The target was a DUF5611 domain-containing protein from Archaea, with the sequence: MDYSFKRGFKPDMERIRKVLEEEFPAEIKELDGMLSLSFGALKSIQVSINNKKLNVTTESYSDAKDDQILDTNKRFRNFLEKATGYTAKQRLQMAKKEVSKESKGS

The starting design was an antibody Fv, its heavy and light chains each numbered sequentially: VH: QVQLVQSGAEVKKPGASVKVSCKASGYTFTKYDMNWVRQAPRQGLEWMGMINPRSGQTRYAQKFKDRVTMTRDTSTSTVYMELSSLRSEDTAVYYCARLFVSPRRGDSGYWGQGTLVTVSS VL: DIVMTQTPLSLSVTPGQPASISCRSSESLRHSKRVSLLYWYLHKPGQPPQLLIYLASNRASGVPDRFSGSGSGTDFTLKISRVEAEDVGVYYCMQDLNFPVTFGGGTKVEIK

Here is the predicted structure of the unmutated complex.
Amino acid sequence: MDYSFKRGFKPDMERIRKVLEEEFPAEIKELDGMLSLSFGALKSIQVSINNKKLNVTTESYSDAKDDQILDTNKRFRNFLEKATGYTAKQRLQMAKKEVSKESKGS
Amino acid sequence: QVQLVQSGAEVKKPGASVKVSCKASGYTFTKYDMNWVRQAPRQGLEWMGMINPRSGQTRYAQKFKDRVTMTRDTSTSTVYMELSSLRSEDTAVYYCARLFVSPRRGDSGYWGQGTLVTVSS
Amino acid sequence: DIVMTQTPLSLSVTPGQPASISCRSSESLRHSKRVSLLYWYLHKPGQPPQLLIYLASNRASGVPDRFSGSGSGTDFTLKISRVEAEDVGVYYCMQDLNFPVTFGGGTKVEIK
């Protein structure tokens, strides 16, 4: 999943590492320009910056407990907001706007 | 200088429990997962599980999940592995280890010295 | 679980001759285009396992350059260019891509 950065939120891996450390109490592994970790209900979170966008790939545990799922999802939303500068609502509105532009361009 | 120092050897009877400690120094204890690996006589290396020392979250190998408990004390930078309902086949050397190694750091991996647990009647 | 299969189970090597150990995984160990989460250890009795190679091809600190690792994906090789007496022990491959962490069955290397 690719996420755009709001103005004032630099596409900088060291900044993203700090936001990950802040939101997820887990070891962060850096390999080949990608940051990864495992925490709570997420078996993996993999984060990189490609073409000035935040790329995030996740894989979930199938056996996670409800309290882990709720806590992990809250932390993940907080991470995306702090990293990109956009709330979940704002990111949804941006996705709707992009679909509308594609429809008109045909 | 990273060090992992384990508690001393133990002799146990079948059915008892053992709790091995691993004290970490020379790095930020809460930033790195701690793993437990054992080797029984004439056997290969066997991963038992890991603990995230910051959150306390654990993952156990299926073989041990009903008998193993891993805990930590962040105030002493120490992890613990407790194995219950001991059997003679649990006789092994038990290691704590940091297993992940990053090219950026050029690390050599970090293992404790090992703790011999002997289970005999 | 990712199964790690080592061949051969044992090697008897004349000092100064090369040795080669194979490790195959049941699933790809590739983390990225250039990185596979495959490790090689040497385990001598009475000592902790000694890391030789991390991420398939990188020598750990203090490991002699006669040790080299290669491969990616599912097929990996450890080579010792000239076996010395101190290289005797059991060699293990390990993956840390997915839980549970798994080891190969080991390859015993001894001097002929």

Every binding outcome came from a predicted interface score, and the structures were likewise computed, not measured.

## Variant 1: light S32G

The edit light S32G, in CDR-L1, weakened predicted binding, and the starting design remained the working design. The serine had rested against target D32 and formed a hydrogen bond with it. The variant could not be placed confidently on the target, but glycine has no hydroxyl to offer an aspartate and makes a loop more flexible, either of which could explain the loss.

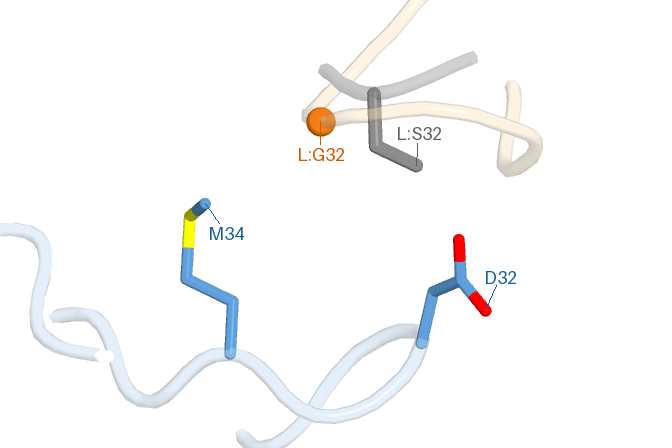
Light S32G beside target D32 and M34, with the old side chain in gray, the new one in orange and target residues in blue. These views use one predicted model apiece and draw its polar contacts as dashes; a bond that most other predictions lack is treated as absent in the text.

## Variant 2: heavy K31N, Y32H and F100Q

Combining heavy K31N and Y32H in CDR-H1 with F100Q in CDR-H3 was inferior by the score. Heavy K31 had only grazed target E21 and E27, whereas heavy Y32 lay against target E27 and heavy F100 against target K29 and L31. Replacing both rings with more polar groups may have cost packing, although no reliable pose emerged to show this.

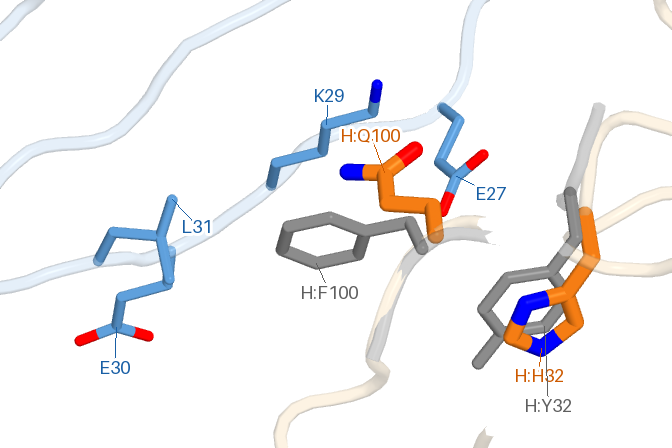
Heavy F100Q and Y32H, overlaid on the earlier pose, with target E27, K29, E30 and L31.

## Variant 3: heavy F100W and light L55E

Computed binding went down with heavy F100W and the CDR-L2 edit light L55E. Both original side chains had touched target L31, and the phenylalanine also met target K29. The new arrangement was uncertain. A carboxylate is a poor partner for leucine, and tryptophan may have been too bulky, but the two effects could not be separated.

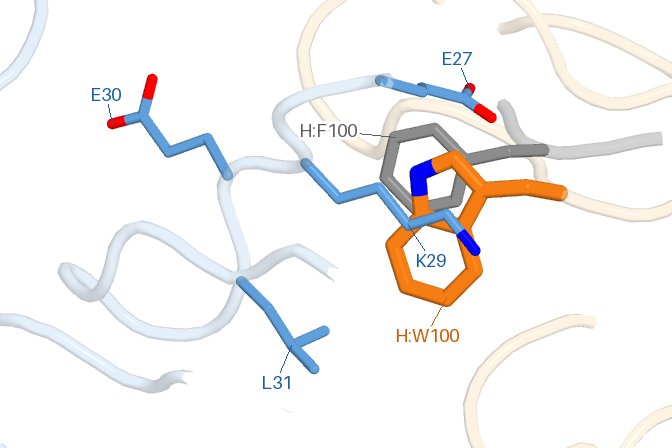
Heavy F100W near target E27, K29, E30 and L31.

## Variant 4: heavy Y32H

On its own, heavy Y32H also gave weaker predicted binding. Tyrosine had packed against target E27, and the smaller histidine ring perhaps covered it less well, though the variant had no dependable pose. This edit may therefore have contributed to the decline in variant 2.

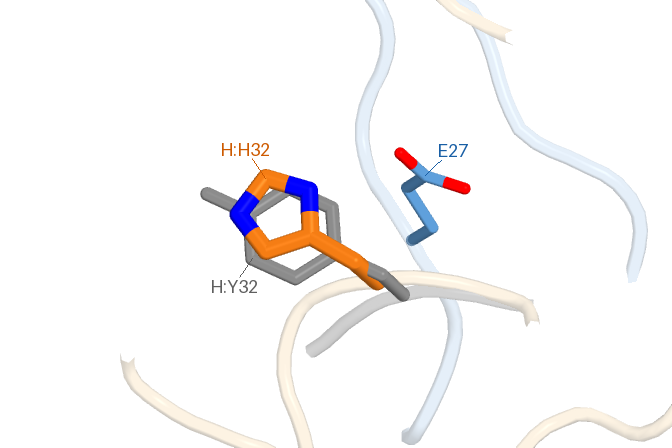
Heavy Y32H beside target E27.

## Variant 5: heavy P103D

Heavy P103D, in CDR-H3, was superior by the score and entered the working design. Aspartate kept the contact that proline had made with target L31 and added a hydrogen bond to the backbone of target D32. That bond, which a proline side chain cannot form, plausibly outweighed the loss of a salt bridge between heavy R104 and target E14.

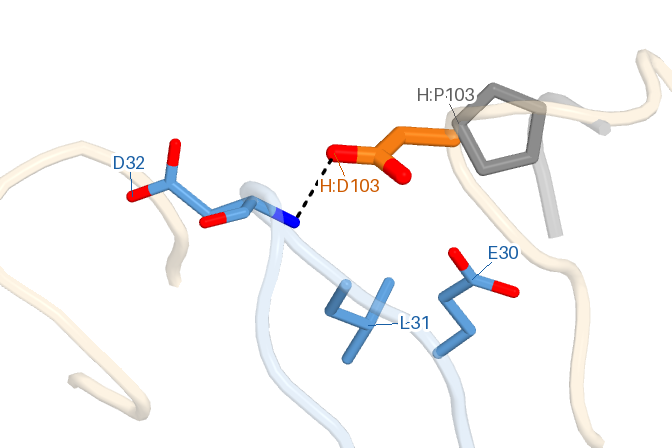
Heavy P103D with target E30, L31 and D32.

## Variant 6: heavy R59E and F100D, light L37I

Predicted binding was far weaker after heavy R59E in CDR-H2, heavy F100D and light L37I in CDR-L1. Heavy R59 had brushed target S38, F39, G40 and Y61, heavy F100 had covered target E27, K29 and L31, and light L37 had met that same leucine. No convincing complex was obtained. Added negative charge facing an already acidic site was one possible cause.

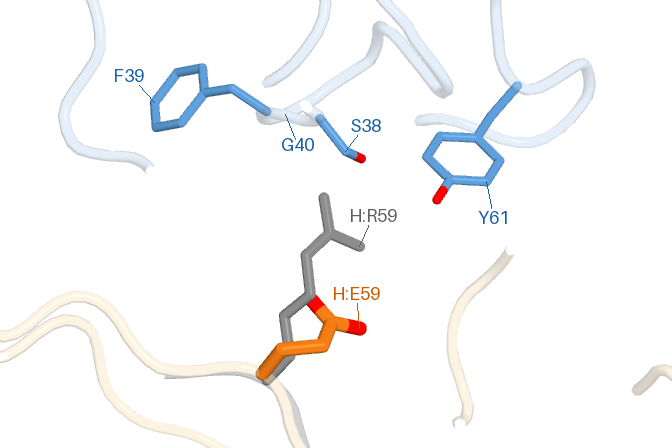
Heavy R59E, overlaid on the earlier pose, with target S38, F39, G40 and Y61.

## Variant 7: heavy R59W and light L37D

The pair heavy R59W and light L37D was far inferior by the score. It put a bulky ring where arginine had made only glancing contact, and a charge where leucine had packed against target L31. Burying aspartate beside a hydrophobic residue is usually costly, but with two edits and an unresolved pose, the cause remained open.

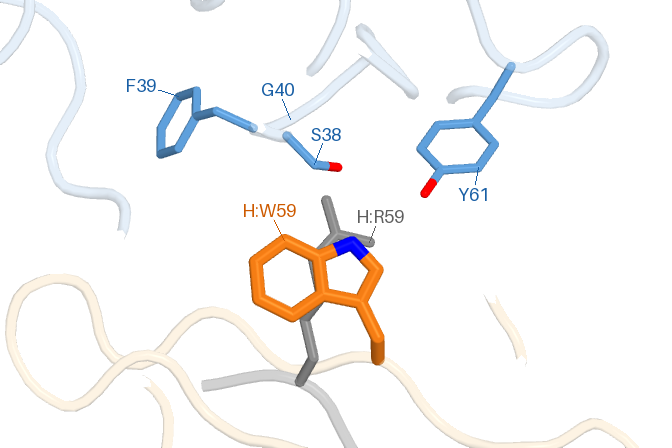
Heavy R59W near target S38, F39, G40 and Y61.

## Variant 8: heavy D33Y and light H31D

With heavy D33Y in CDR-H1 and light H31D in CDR-L1, computed binding went down sharply. Heavy D33 had sat against the like-charged target E27. Light H31 had contacted target L31 and Q46, with hydrogen bonds to target S36 and Q46. Any relief of repulsion may have been outweighed by the bulk of tyrosine or the loss of histidine, though the variant's placement was too uncertain to tell.

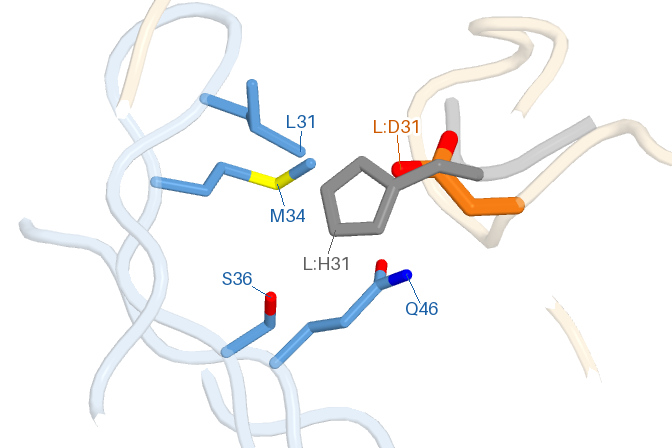
Light H31D, overlaid on the earlier pose, with target L31, M34, S36 and Q46.

## Variant 9: heavy D33N and light F99W

Heavy D33N together with light F99W, in CDR-L3, strengthened predicted binding, and both were carried forward. Asparagine stayed against target E27 without the repulsion between carboxylates and made a backbone hydrogen bond with it. Tryptophan settled onto target S38, which phenylalanine had scarcely reached. Nearby, light D96 gained a salt bridge and a backbone hydrogen bond with target K29. Either edit, or both, could have supplied the benefit.

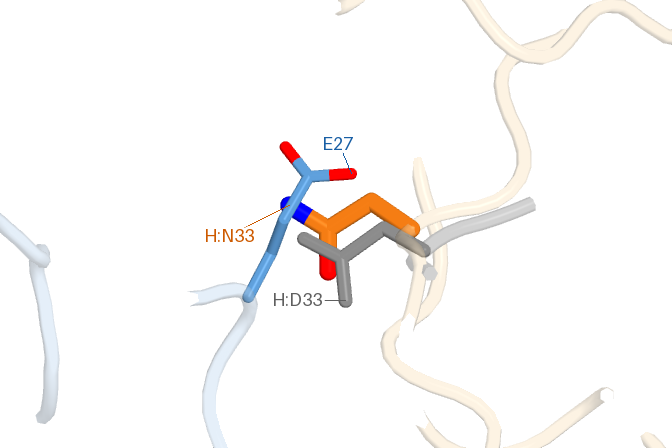
Heavy D33N beside target E27.

## Variant 10: heavy Q57E and D103P

Computed binding was essentially unchanged by heavy Q57E, in CDR-H2, and the reversion D103P, so the working design stood. Heavy position 57 traded packing against target F39 for a hydrogen bond to the backbone of target G40. Proline still touched target L31 but gave up the bond to the target D32 backbone. Elsewhere, heavy N52 gained a bond to the target P25 backbone, while heavy S102 lost one to that of target E30. These changes may have cancelled out.

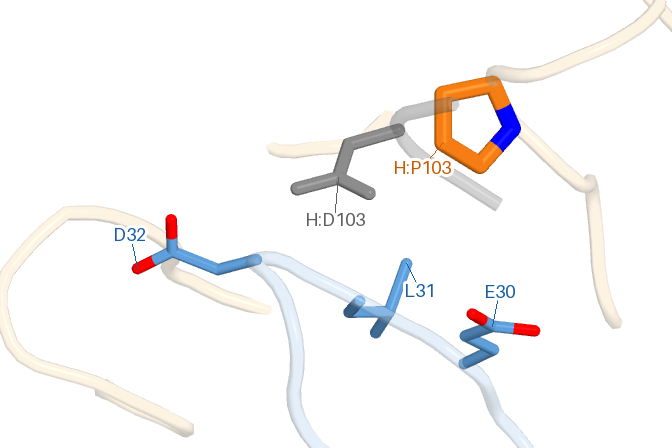
Heavy D103P with target E30, L31 and D32.

## Variant 11: heavy S55Y

The CDR-H2 edit heavy S55Y proved inferior by the score. Tyrosine preserved the serine's contact with target P25 and added a hydrogen bond to the backbone of target E21. However, heavy Q57 no longer packed against target F39, and heavy R59 lost its hydrogen bond to target Y61, suggesting that the large ring fitted at its neighbors' expense.

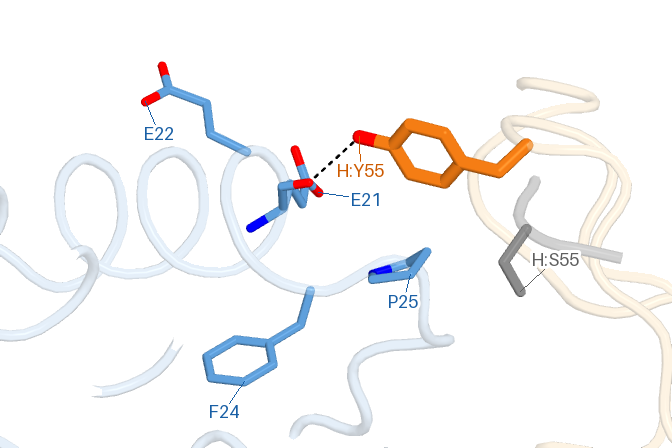
Heavy S55Y near target E21, E22, F24 and P25.

## Variant 12: heavy N33I and R54Q

Predicted binding was weaker when heavy N33I accompanied R54Q in CDR-H2. Isoleucine reproduced the asparagine's contacts with target E27. Glutamine remained against target P25 but lacked the arginine's hydrogen bond to the target E21 backbone, perhaps because it was too short. Other binder contacts with target F39, Y61 and D32 also lapsed, so the decline could not be assigned to that bond alone.

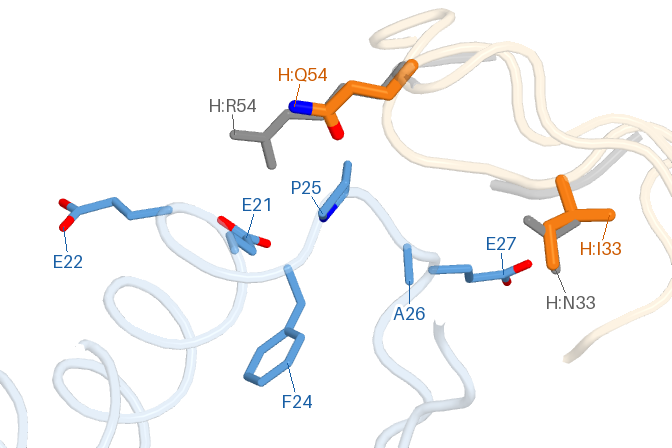
Heavy R54Q and N33I with target E21, P25, E27 and neighboring residues.

## Variant 13: heavy F100D and light D96R

Heavy F100D with light D96R, in CDR-L3, sent computed binding steeply down. The phenylalanine had lain across target E27, K29 and L31, and light D96 had held target K29 through a salt bridge and a backbone hydrogen bond. No trustworthy pose was found, but repulsion was plausible at both sites, with arginine near the target lysine and aspartate near the target glutamate.

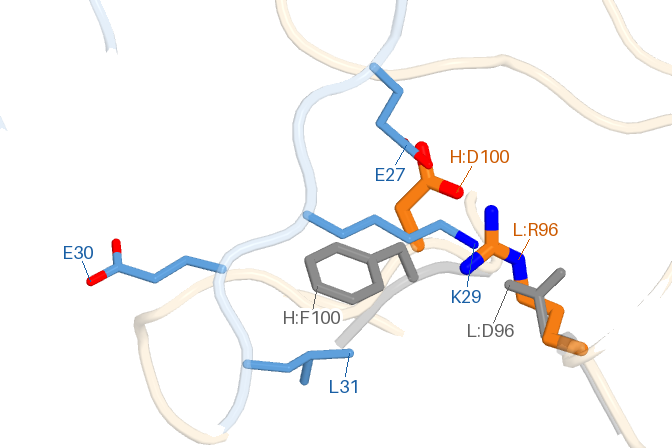
Heavy F100D and light D96R, overlaid on the earlier pose, with target E27, K29, E30 and L31.

## Variant 14: heavy Q57E and light H31F

Computed binding went up with heavy Q57E and light H31F, and both joined the working design. Glutamate again exchanged contact with target F39 for a bond to the target G40 backbone. Phenylalanine gave up the histidine's hydrogen bond to target S36 but packed across target L31, M34 and S36, a largely nonpolar patch suited to its ring. Heavy S102 lost its bond to target E30, and light L37 its contact with target L31. The broader aromatic packing was a reasonable explanation, although neither edit was tested alone.

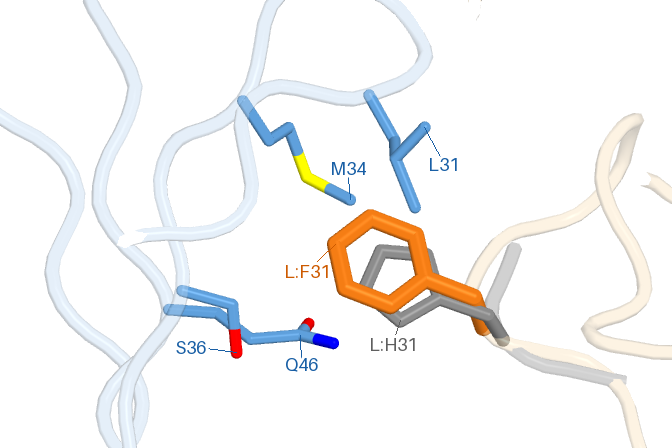
Light H31F with target L31, M34, S36 and Q46.

## Variant 15: heavy E57D, F100P and V101N

The variant bearing heavy E57D, F100P and V101N was superior by the score and became the working design. Aspartate lost the bond to target G40 and only skimmed target F39, while proline kept none of the phenylalanine's steady contacts. In contrast, where valine had hardly reached target L31, heavy N101 packed against target E27 and K29, hydrogen-bonded to that glutamate and paired its backbone with that of target E30.

Heavy D103 also gained a main-chain bond with target E30, and heavy S102 packed against it, although heavy R59 and light D96 lost hydrogen bonds to target G40 and K29, respectively. Proline may have shaped CDR-H3 to lie along the target strand, but its role was not isolated.

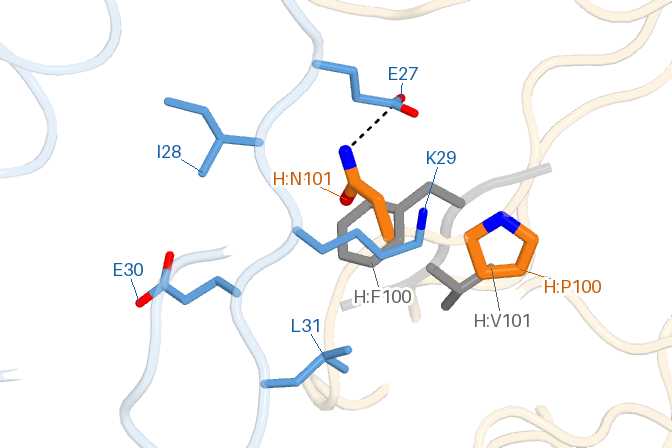
Heavy V101N and F100P beside target E27 through L31.

## Variant 16: heavy R54Y and D57E, light N98Y

Weaker predicted binding followed heavy R54Y and D57E with light N98Y in CDR-L3. Light Y98 retained contact with target K43 and added a hydrogen bond to target E59. Heavy Y54 still met target P25 but lost the bond to the target E21 backbone, heavy E57 found no stable partner, and heavy S55 came away from target P25. The losses in CDR-H2 apparently exceeded the light-chain gain.

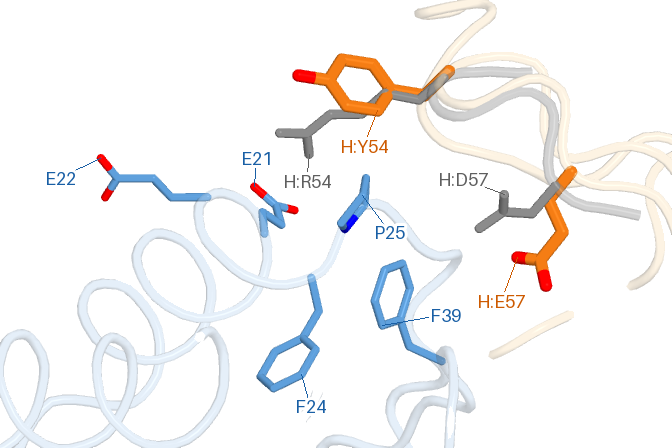
Heavy R54Y and D57E with target E21, E22, F24, P25 and F39.

## Variant 17: heavy N101V and light W99F

The reversions heavy N101V and light W99F were together about level by the score and were not adopted. Valine lacked the hydrogen bond to target E27 but preserved the packing against target E27 and K29 and the backbone pairing with target E30. Phenylalanine made only slight contact with target S38, which gained a hydrogen bond from heavy R59. This suggested that the path of the CDR-H3 backbone mattered more than the asparagine amide.

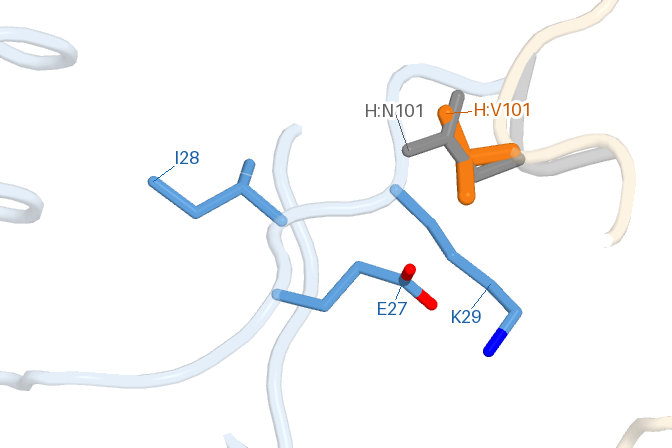
Heavy N101V near target E27, I28 and K29.

## Variant 18: heavy N52S and S102Q, light S32A

Predicted binding became much weaker with heavy N52S in CDR-H2, heavy S102Q in CDR-H3 and light S32A. Heavy S52 lost the asparagine's bond to the target P25 backbone, and light A32 touched target M34 instead of bonding to target D32. Heavy Q102 paired its backbone with target E30, against which serine had packed, but heavy N101 and D103 lost their own pairing. The loop may have slipped along the strand, compounding the other losses.

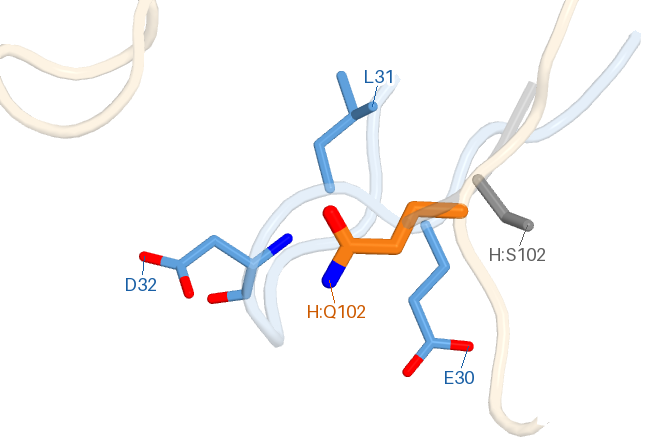
Heavy S102Q with target E30, L31 and D32.

## The final design and the preferences of the target

Variant 15 ranked highest, with far stronger predicted binding than the start. It carried heavy D33N, Q57D, F100P, V101N and P103D, and light H31F and F99W.

Its sequence was: VH: QVQLVQSGAEVKKPGASVKVSCKASGYTFTKYNMNWVRQAPRQGLEWMGMINPRSGDTRYAQKFKDRVTMTRDTSTSTVYMELSSLRSEDTAVYYCARLPNSDRRGDSGYWGQGTLVTVSS VL: DIVMTQTPLSLSVTPGQPASISCRSSESLRFSKRVSLLYWYLHKPGQPPQLLIYLASNRASGVPDRFSGSGSGTDFTLKISRVEAEDVGVYYCMQDLNWPVTFGGGTKVEIK

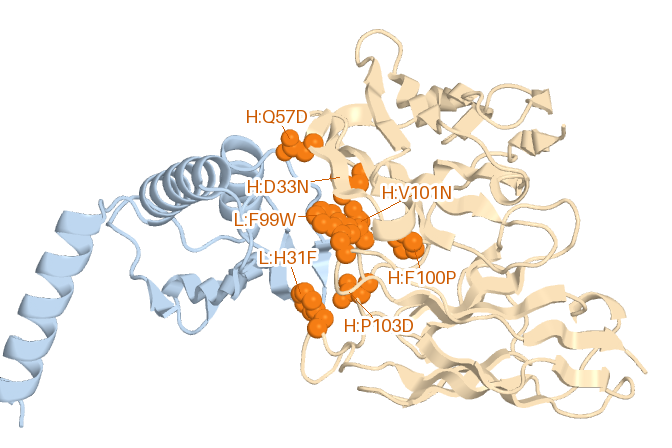
The whole final complex, with the target in pale blue, the binder in pale orange and side chains that differ from the start as orange spheres.

The predictions favored a binder centered on target E27 through D32. In CDR-H3, they favored backbone pairing of heavy positions 101 and 103 with target E30, and aspartate at heavy 103 to bond with the target D32 backbone. Heavy 101 appeared to accept asparagine or valine. Near target E27, tyrosine was preferred to histidine at heavy 32, and neutral asparagine suited heavy 33. Heavy N52 and R54 supplied hydrogen bond donors to the target backbone at P25 and E21, heavy R59 engaged target Y61, and a small serine was preferred to tyrosine at heavy 55.

On the light chain, the predictions favored nonpolar F31, L37 and L55 around target L31, a hydroxyl at light 32 for target D32, and an acid at light 96 for target K29. They disfavored acids at light 31, 37 and 55 or heavy 100, charge reversal at light 96, and replacement of heavy R54 or R59. Most of these preferences rested on combined edits and were less certain than those isolated at heavy 32, 55 and 103 and light 32.